Researcher: The target is a winged helix-turn-helix transcriptional regulator from Bacillota, possibly just one domain of it.

Target sequence: MNCQTNLKLPLKELSHNGVMNKAKTLDEKLLDLLKEDGNQSAAGLAEIVGSSQRTVQRALRRLMDEGKIEHVGSNRFGHYVIK

Starting nanobody, numbered sequentially: DVQLVESGGGLVQAGGSLRVSCAASGRTSSLITMGWFRQAPGKEREFVAAINKYSDITYYADSVKGRFTISRDSAKNTVYLQMNSLKPEDTAVYYCAAARTFRRSQLPRPDFYNYWGQGTQVTVSS

Predicted structure:
Amino acid sequence: MNCQTNLKLPLKELSHNGVMNKAKTLDEKLLDLLKEDGNQSAAGLAEIVGSSQRTVQRALRRLMDEGKIEHVGSNRFGHYVIK
Amino acid sequence: DVQLVESGGGLVQAGGSLRVSCAASGRTSSLITMGWFRQAPGKEREFVAAINKYSDITYYADSVKGRFTISRDSAKNTVYLQMNSLKPEDTAVYYCAAARTFRRSQLPRPDFYNYWGQGTQVTVSS
Repeated sequence: MNCQTNLKLPLKELSHNGVMNKAKTLDEKLLDLLKEDGNQSAAGLAEIVGSSQRTVQRALRRLMDEGKIEHVGSNRFGHYVIK
Repeated sequence: DVQLVESGGGLVQAGGSLRVSCAASGRTSSLITMGWFRQAPGKEREFVAAINKYSDITYYADSVKGRFTISRDSAKNTVYLQMNSLKPEDTAVYYCAAARTFRRSQLPRPDFYNYWGQGTQVTVSS
């Protein structure tokens, strides 16, 4: 059984014609979500942003490597905080 | 504390079009799902459409697919429902609803939504 979320959504979105707002990147979306609630799983975040769990896990790793977020506490009971 | 205010309801002939709007104010940064429900007299409130703020993916009840379009304007914290090819059975009070998360399986459930507007009447005459 494939356990991946199979929802394939474009990471690149065209905004509305006319008055264009810049589309947020996946990383920016994740930062917004974690600022509101740091106690979210990669699977939950993936459903919200419309990406695979693996794609979100990679983005979270990248944000941690870049020092923008930190995982605080144990792997089991920890959460993310914005740095 | 989020407030939702609908507008744009009215009387329209069958086959016509109407756009309703929902303006969100207050702590709108916490909102992820916004959508529309409707309630005809003597019926239960039913799901119409929803949009996810982060993906901009839209979802529709089968009864309105192809006729209704939900969209949003993030700069104004406003969601729209464009209703085309209206039928008398579309007559209802239309309610804006918003939730602090997104779960596709929960979209049709009124108890998924944290905030509700007061509703706007849409009447479609024969």

Modeller: All structures and binding effects here are computed predictions, not measurements.

Researcher: The binder's F102, in CDR3, rests against target E47 and I48. If it became F102V, would predicted binding get stronger?

Modeller: No, it would weaken instead. Valine touches the same pair, but the binder shifts, its I32 losing target L33 and its Y54 losing target D32. The larger ring probably helps seat it.

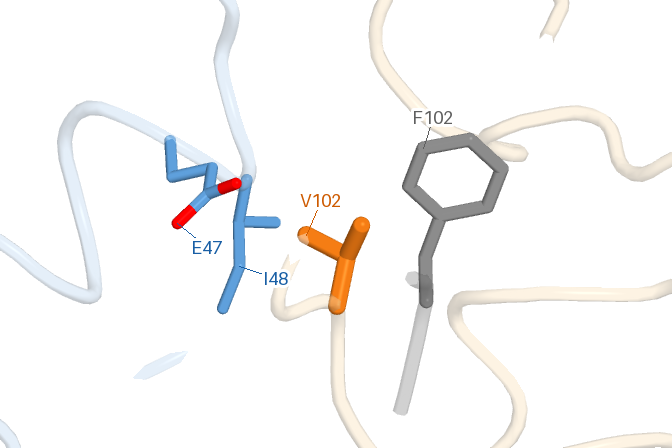
F102V beside target E47 and I48, with the old side chain gray, the new one orange and target residues blue. The close-ups each come from a single predicted structure, whose polar contacts are dashed; the description keeps to bonds found in a majority of the models.

Researcher: Binder I57, in CDR2, grazes target L9. Would I57N make modelled binding worse or better?

Modeller: Better, so this mutant becomes the parent sequence. Asparagine makes no lasting contact, the pose moves, and binder Y54 leaves target D32. A polar residue may suit this fringe position, but the contacts don't explain the gain.

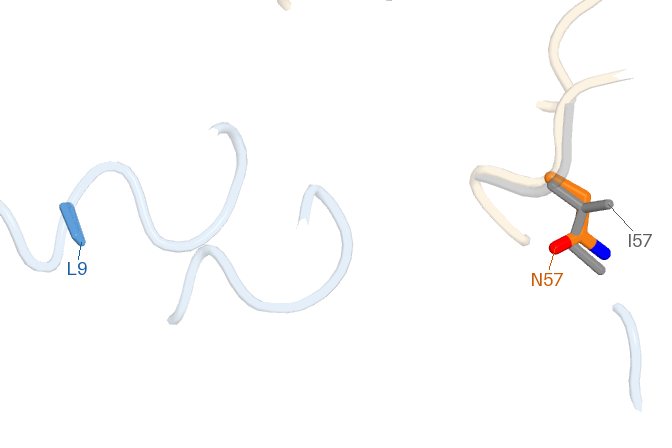
I57N with target L9.

Researcher: Binder N52 hydrogen-bonds to target I48's backbone, and binder R104 forms a backbone hydrogen bond with target E47. What do N52Y and R104N together do to predicted affinity?

Modeller: They lower it sharply, leaving no reliable placement. Tyrosine may be too bulky to replace asparagine's short polar link, though the two swaps can't be separated.

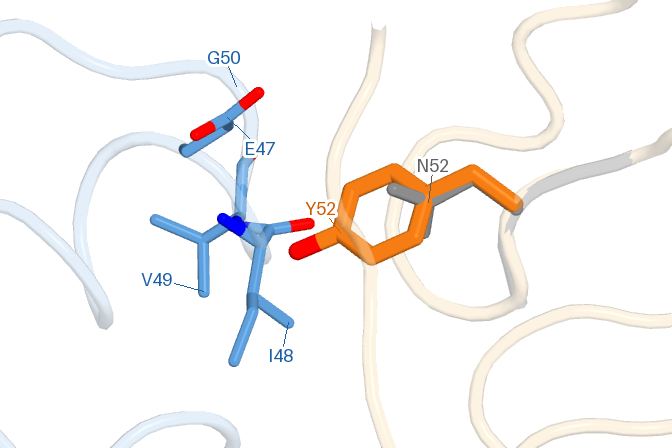
N52Y laid onto the parent's pose, with target E47, I48, V49 and G50.

Researcher: Neither binder K53 in CDR2 nor Y113 in CDR3 touches the target steadily. Would you expect K53F with Y113W to help engagement?

Modeller: Yes, it should help, and both join the parent sequence. Neither new ring makes a steady contact, so any benefit is presumably indirect, and neither swap can be credited alone.

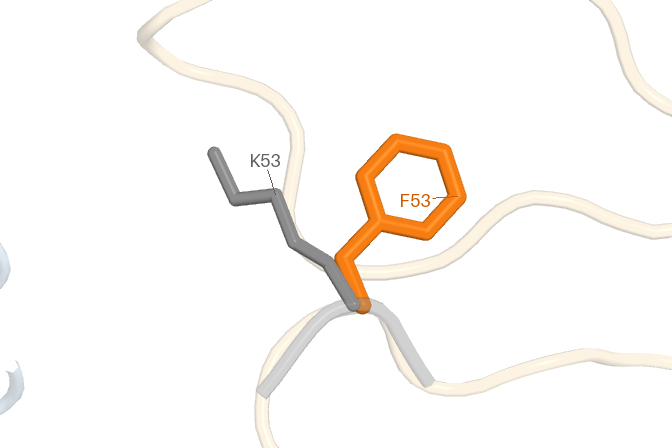
K53F, with no target residue close enough to draw.

Researcher: Back to binder F102, against target E47 and I48. Does F102H sacrifice binding strength?

Modeller: Yes, predicted strength drops, although histidine keeps both contacts. Taken with valine, this suggests the spot prefers a side chain that is both large and nonpolar.

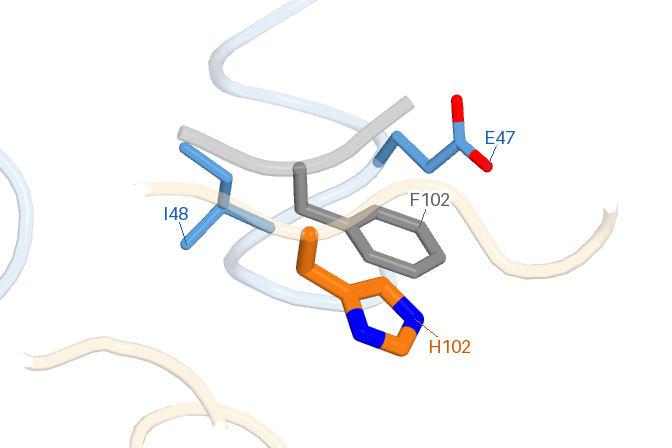
F102H with target E47 and I48.

Researcher: Binder L31, in CDR1, has no stable target contact. If the binder carried L31I, would binding get stronger?

Modeller: No, predicted binding stays about the same, so leucine remains. Isoleucine is chemically similar and likewise finds no partner.

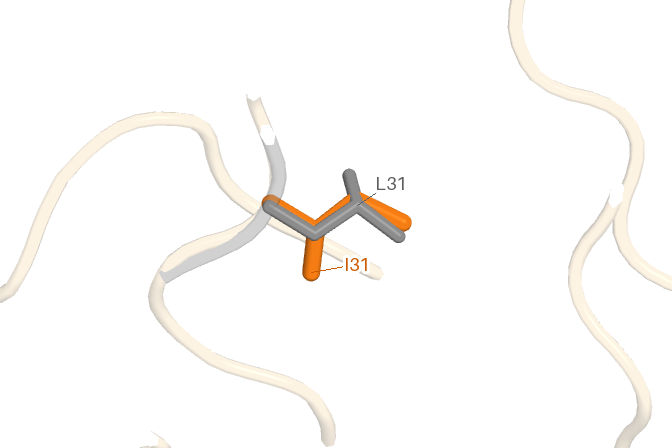
L31I, with no target residue within drawing range.

Researcher: Binder S55, in CDR2, lightly brushes target I48, V49 and G50. Would S55G make binding worse or better?

Modeller: Much worse, by prediction, with no dependable pose. Such light contacts hardly explain that. Glycine may loosen the loop that presents binder N52 and Y54.

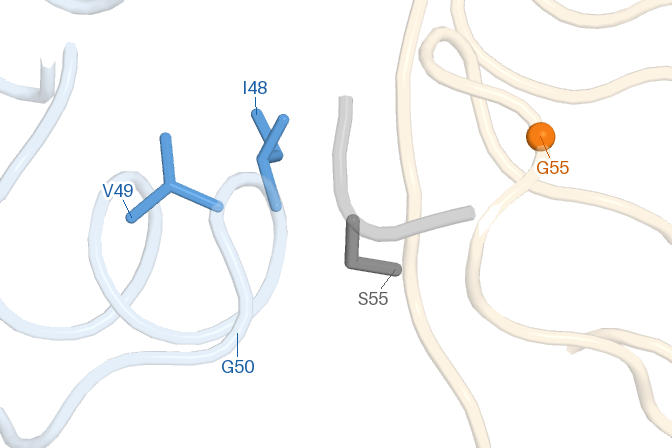
S55G laid onto the parent's pose, with target I48, V49 and G50.

Researcher: Binder S29, in CDR1, hydrogen-bonds to target E36. What does S29K do to affinity?

Modeller: Nothing meaningful in the prediction, so serine stays. Lysine only skims E36. Either the hydrogen bond matters little or attraction between opposite charges compensates.

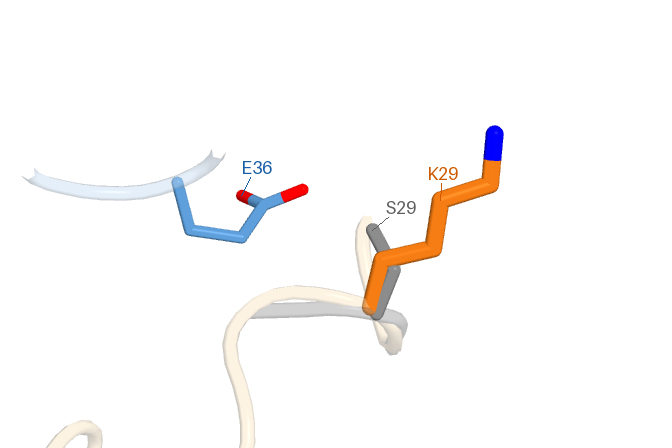
S29K with target E36.

Researcher: Binder Y54 lies against target K29, L33 and I48, with a backbone hydrogen bond to that K29. Binder R103 grazes target G44, E47 and I48. Would you expect Y54E with R103G to help?

Modeller: No, it should badly hinder engagement, and no credible pose emerges. Glutamate puts charge against a greasy patch, while glycine removes a positive charge near target E47. Either could be responsible.

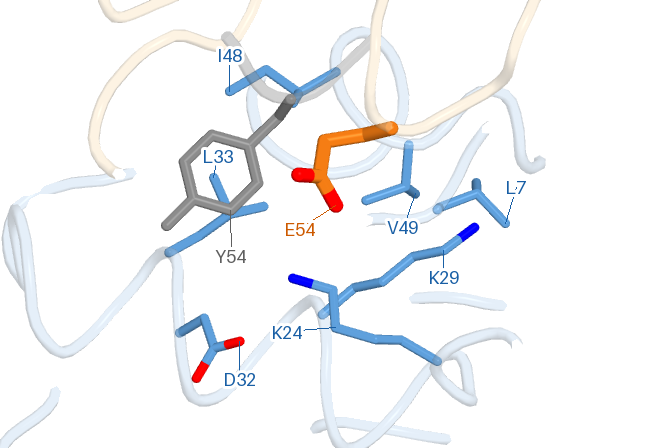
Y54E with target L7, K24, K29, D32, L33, I48 and V49.

Researcher: Binder S30 just reaches target E36, and binder R104 has its backbone bond with target E47. Does S30Y with R104W sacrifice strength?

Modeller: Yes, modelled strength falls. The pose shifts, tyrosine settles against E36, and tryptophan keeps the backbone bond. Losing arginine's charge near an acidic residue might matter, but neither swap is isolated.

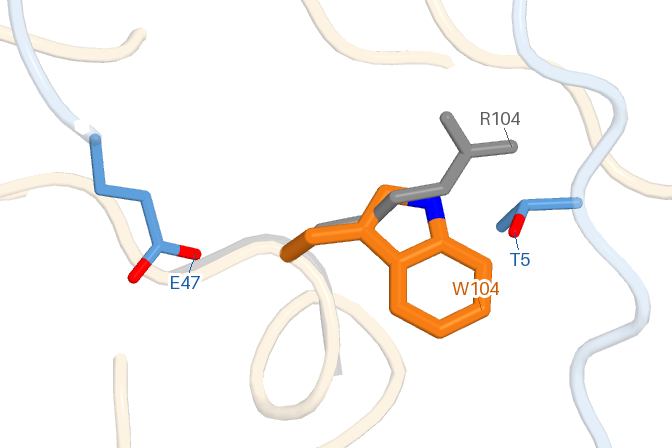
R104W with target T5 and E47, the old binder laid onto the new pose.

Researcher: Take binder N52 again, bonded to target I48's backbone. With N52H alone, would binding get stronger?

Modeller: No, it is predicted to weaken greatly, with no trustworthy placement. Both mutants with a ring here fare very poorly, suggesting that asparagine's compact amide fits where rings cannot.

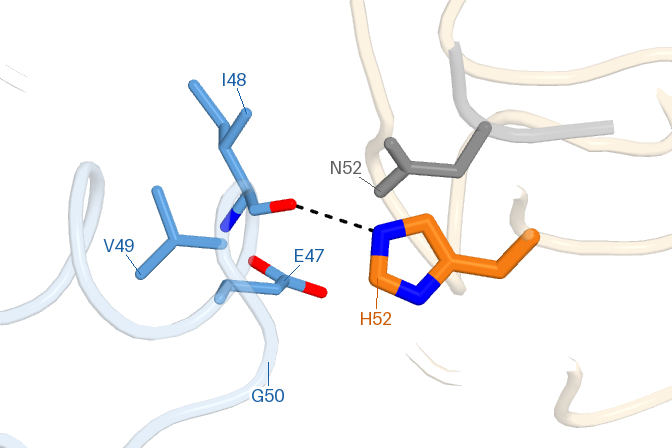
N52H laid onto the parent's pose, with target E47, I48, V49 and G50.

Researcher: Binder S105, in CDR3, makes no persistent contact. Would S105Y make binding worse or better?

Modeller: Neither, as modelled, so serine is retained. The binder repositions, but tyrosine finds no steady partner either.

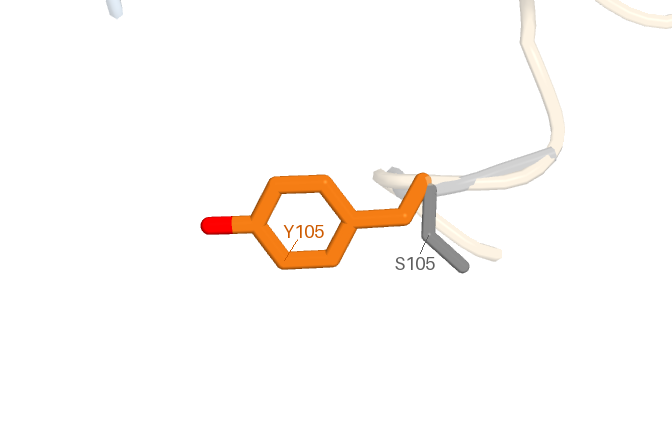
S105Y, the old binder laid onto the new pose, with no target residue near enough to draw.

Researcher: Binder Y54 covers target K29, L33 and I48 and has that backbone bond. What does Y54G do to affinity?

Modeller: It lowers predicted affinity. The backbone bond to target K29 survives, but the packing disappears, so the side chain seems to contribute in its own right.

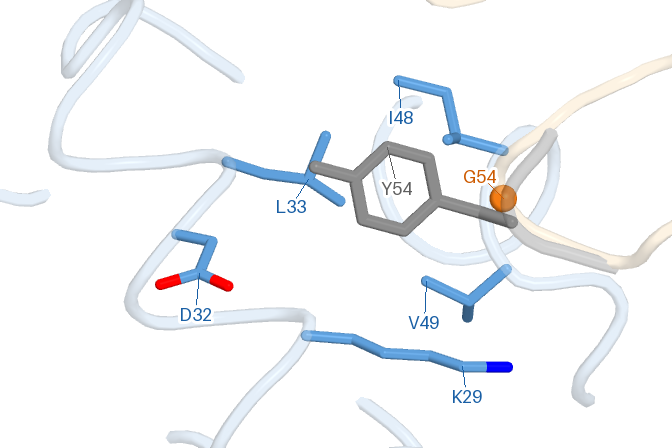
Y54G with target K29, D32, L33, I48 and V49.

Researcher: Binder I32, in CDR1, nestles against target L33 and I48. Would you expect I32V to help engagement?

Modeller: Yes, it should help, and it enters the parent sequence. Valine keeps I48 and gives up L33 as the pose adjusts. One carbon fewer may let the loops settle better, though the contacts alone don't show why.

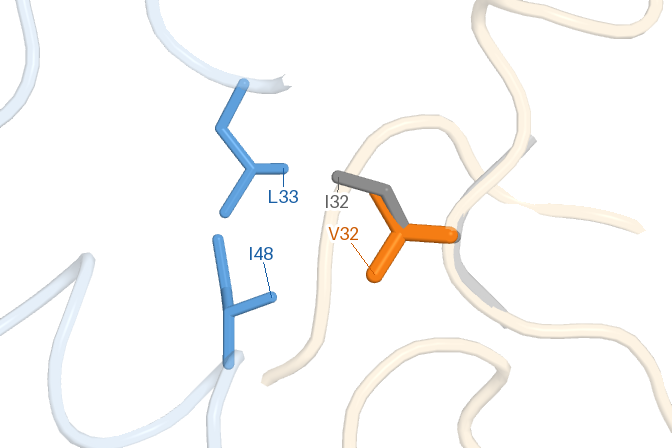
I32V with target L33 and I48.

Researcher: Binder Y54 still lies on target K29, L33 and I48. Does Y54V sacrifice strength?

Modeller: Yes, predicted strength declines. Valine keeps the backbone bond and touches target K29, I48 and V49, but misses L33. Binder V32 also loses target I48. Valine is probably too short to span the patch.

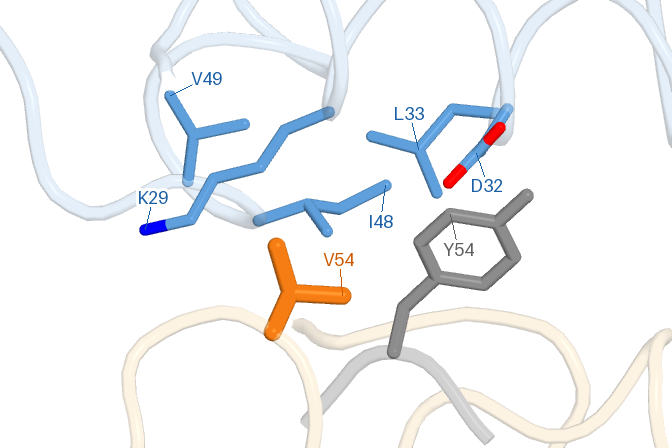
Y54V with target K29, D32, L33, I48 and V49.

Researcher: If that same tyrosine, on those same target residues, became Y54F, would binding get stronger?

Modeller: No, computed binding stays about level, and tyrosine remains. The pose shifts, but phenylalanine keeps the backbone bond and all three contacts, adding target V49. Set beside glycine and valine, this suggests the ring matters and the hydroxyl is dispensable.

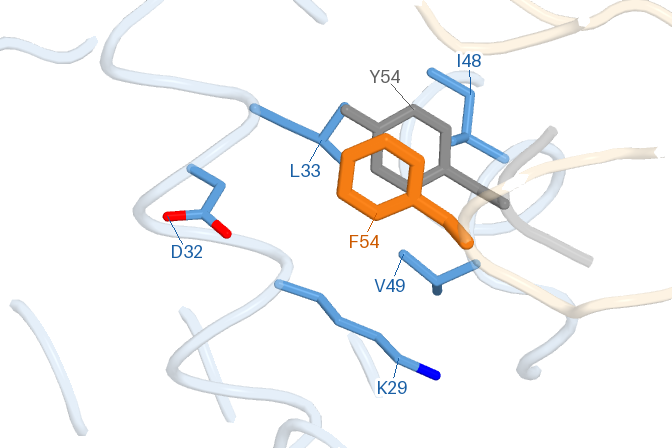
Y54F with target K29, D32, L33, I48 and V49.

Researcher: Binder S55 brushes target I48, V49 and G50. Would S55F make binding worse or better?

Modeller: Far worse in the prediction, with no convincing pose. Phenylalanine may crowd the end of the target's helix. Since glycine also fares badly, serine may offer both small size and a hydroxyl that steadies the loop.

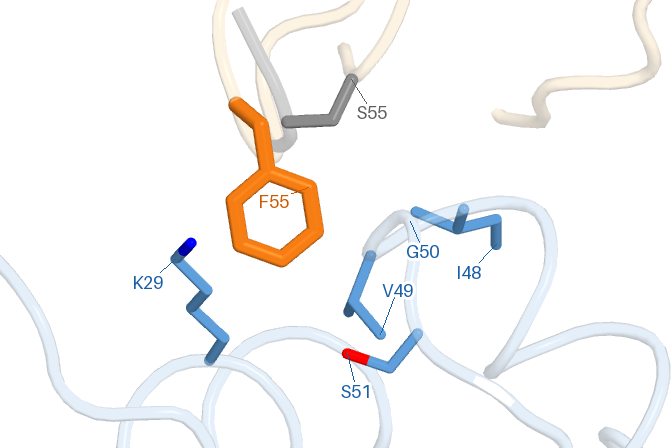
S55F laid onto the parent's pose, with target K29, I48, V49, G50 and S51.

Researcher: Which design comes out best overall?

Modeller: The one carrying I32V, K53F, I57N and Y113W. It has a confidently modelled interface and is predicted to bind far better than the start: DVQLVESGGGLVQAGGSLRVSCAASGRTSSLVTMGWFRQAPGKEREFVAAINFYSDNTYYADSVKGRFTISRDSAKNTVYLQMNSLKPEDTAVYYCAAARTFRRSQLPRPDFWNYWGQGTQVTVSS

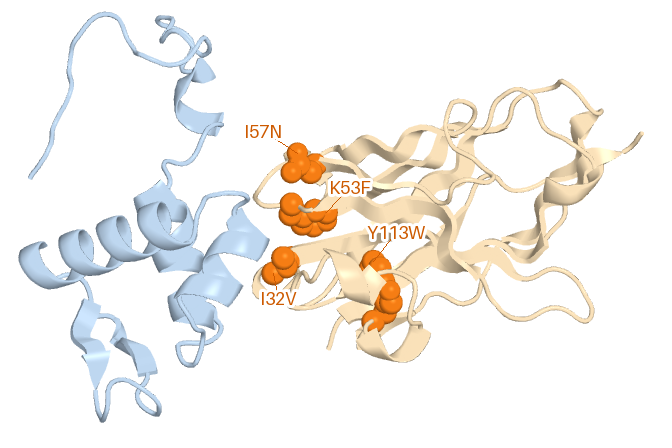
The final complex, target pale blue and binder pale orange, with side chains that differ from the start as orange spheres.

Researcher: What does this target want from a binder?

Modeller: The predictions favor covering a helical surface centered on target I48. That means an aromatic ring at binder 54 across target K29, L33 and I48, phenylalanine at binder 102 against target E47 and I48, and a compact valine at binder 32. They also favor keeping binder N52 for its bond to target I48's backbone, and S55 beside it.

Around the edge, binder R104 makes a backbone bond with target E47, binder R103 rests on target G44, and binder S29 bonds to target E36. Lysine is tolerated at binder 29, while the arginines' individual importance is unresolved.

Avoid rings at binder 52, glycine or bulk at 55, and smaller side chains at 54 or 102. The predicted gains come from a trimmed contact and swaps outside the main interface, so more contact is not automatically better.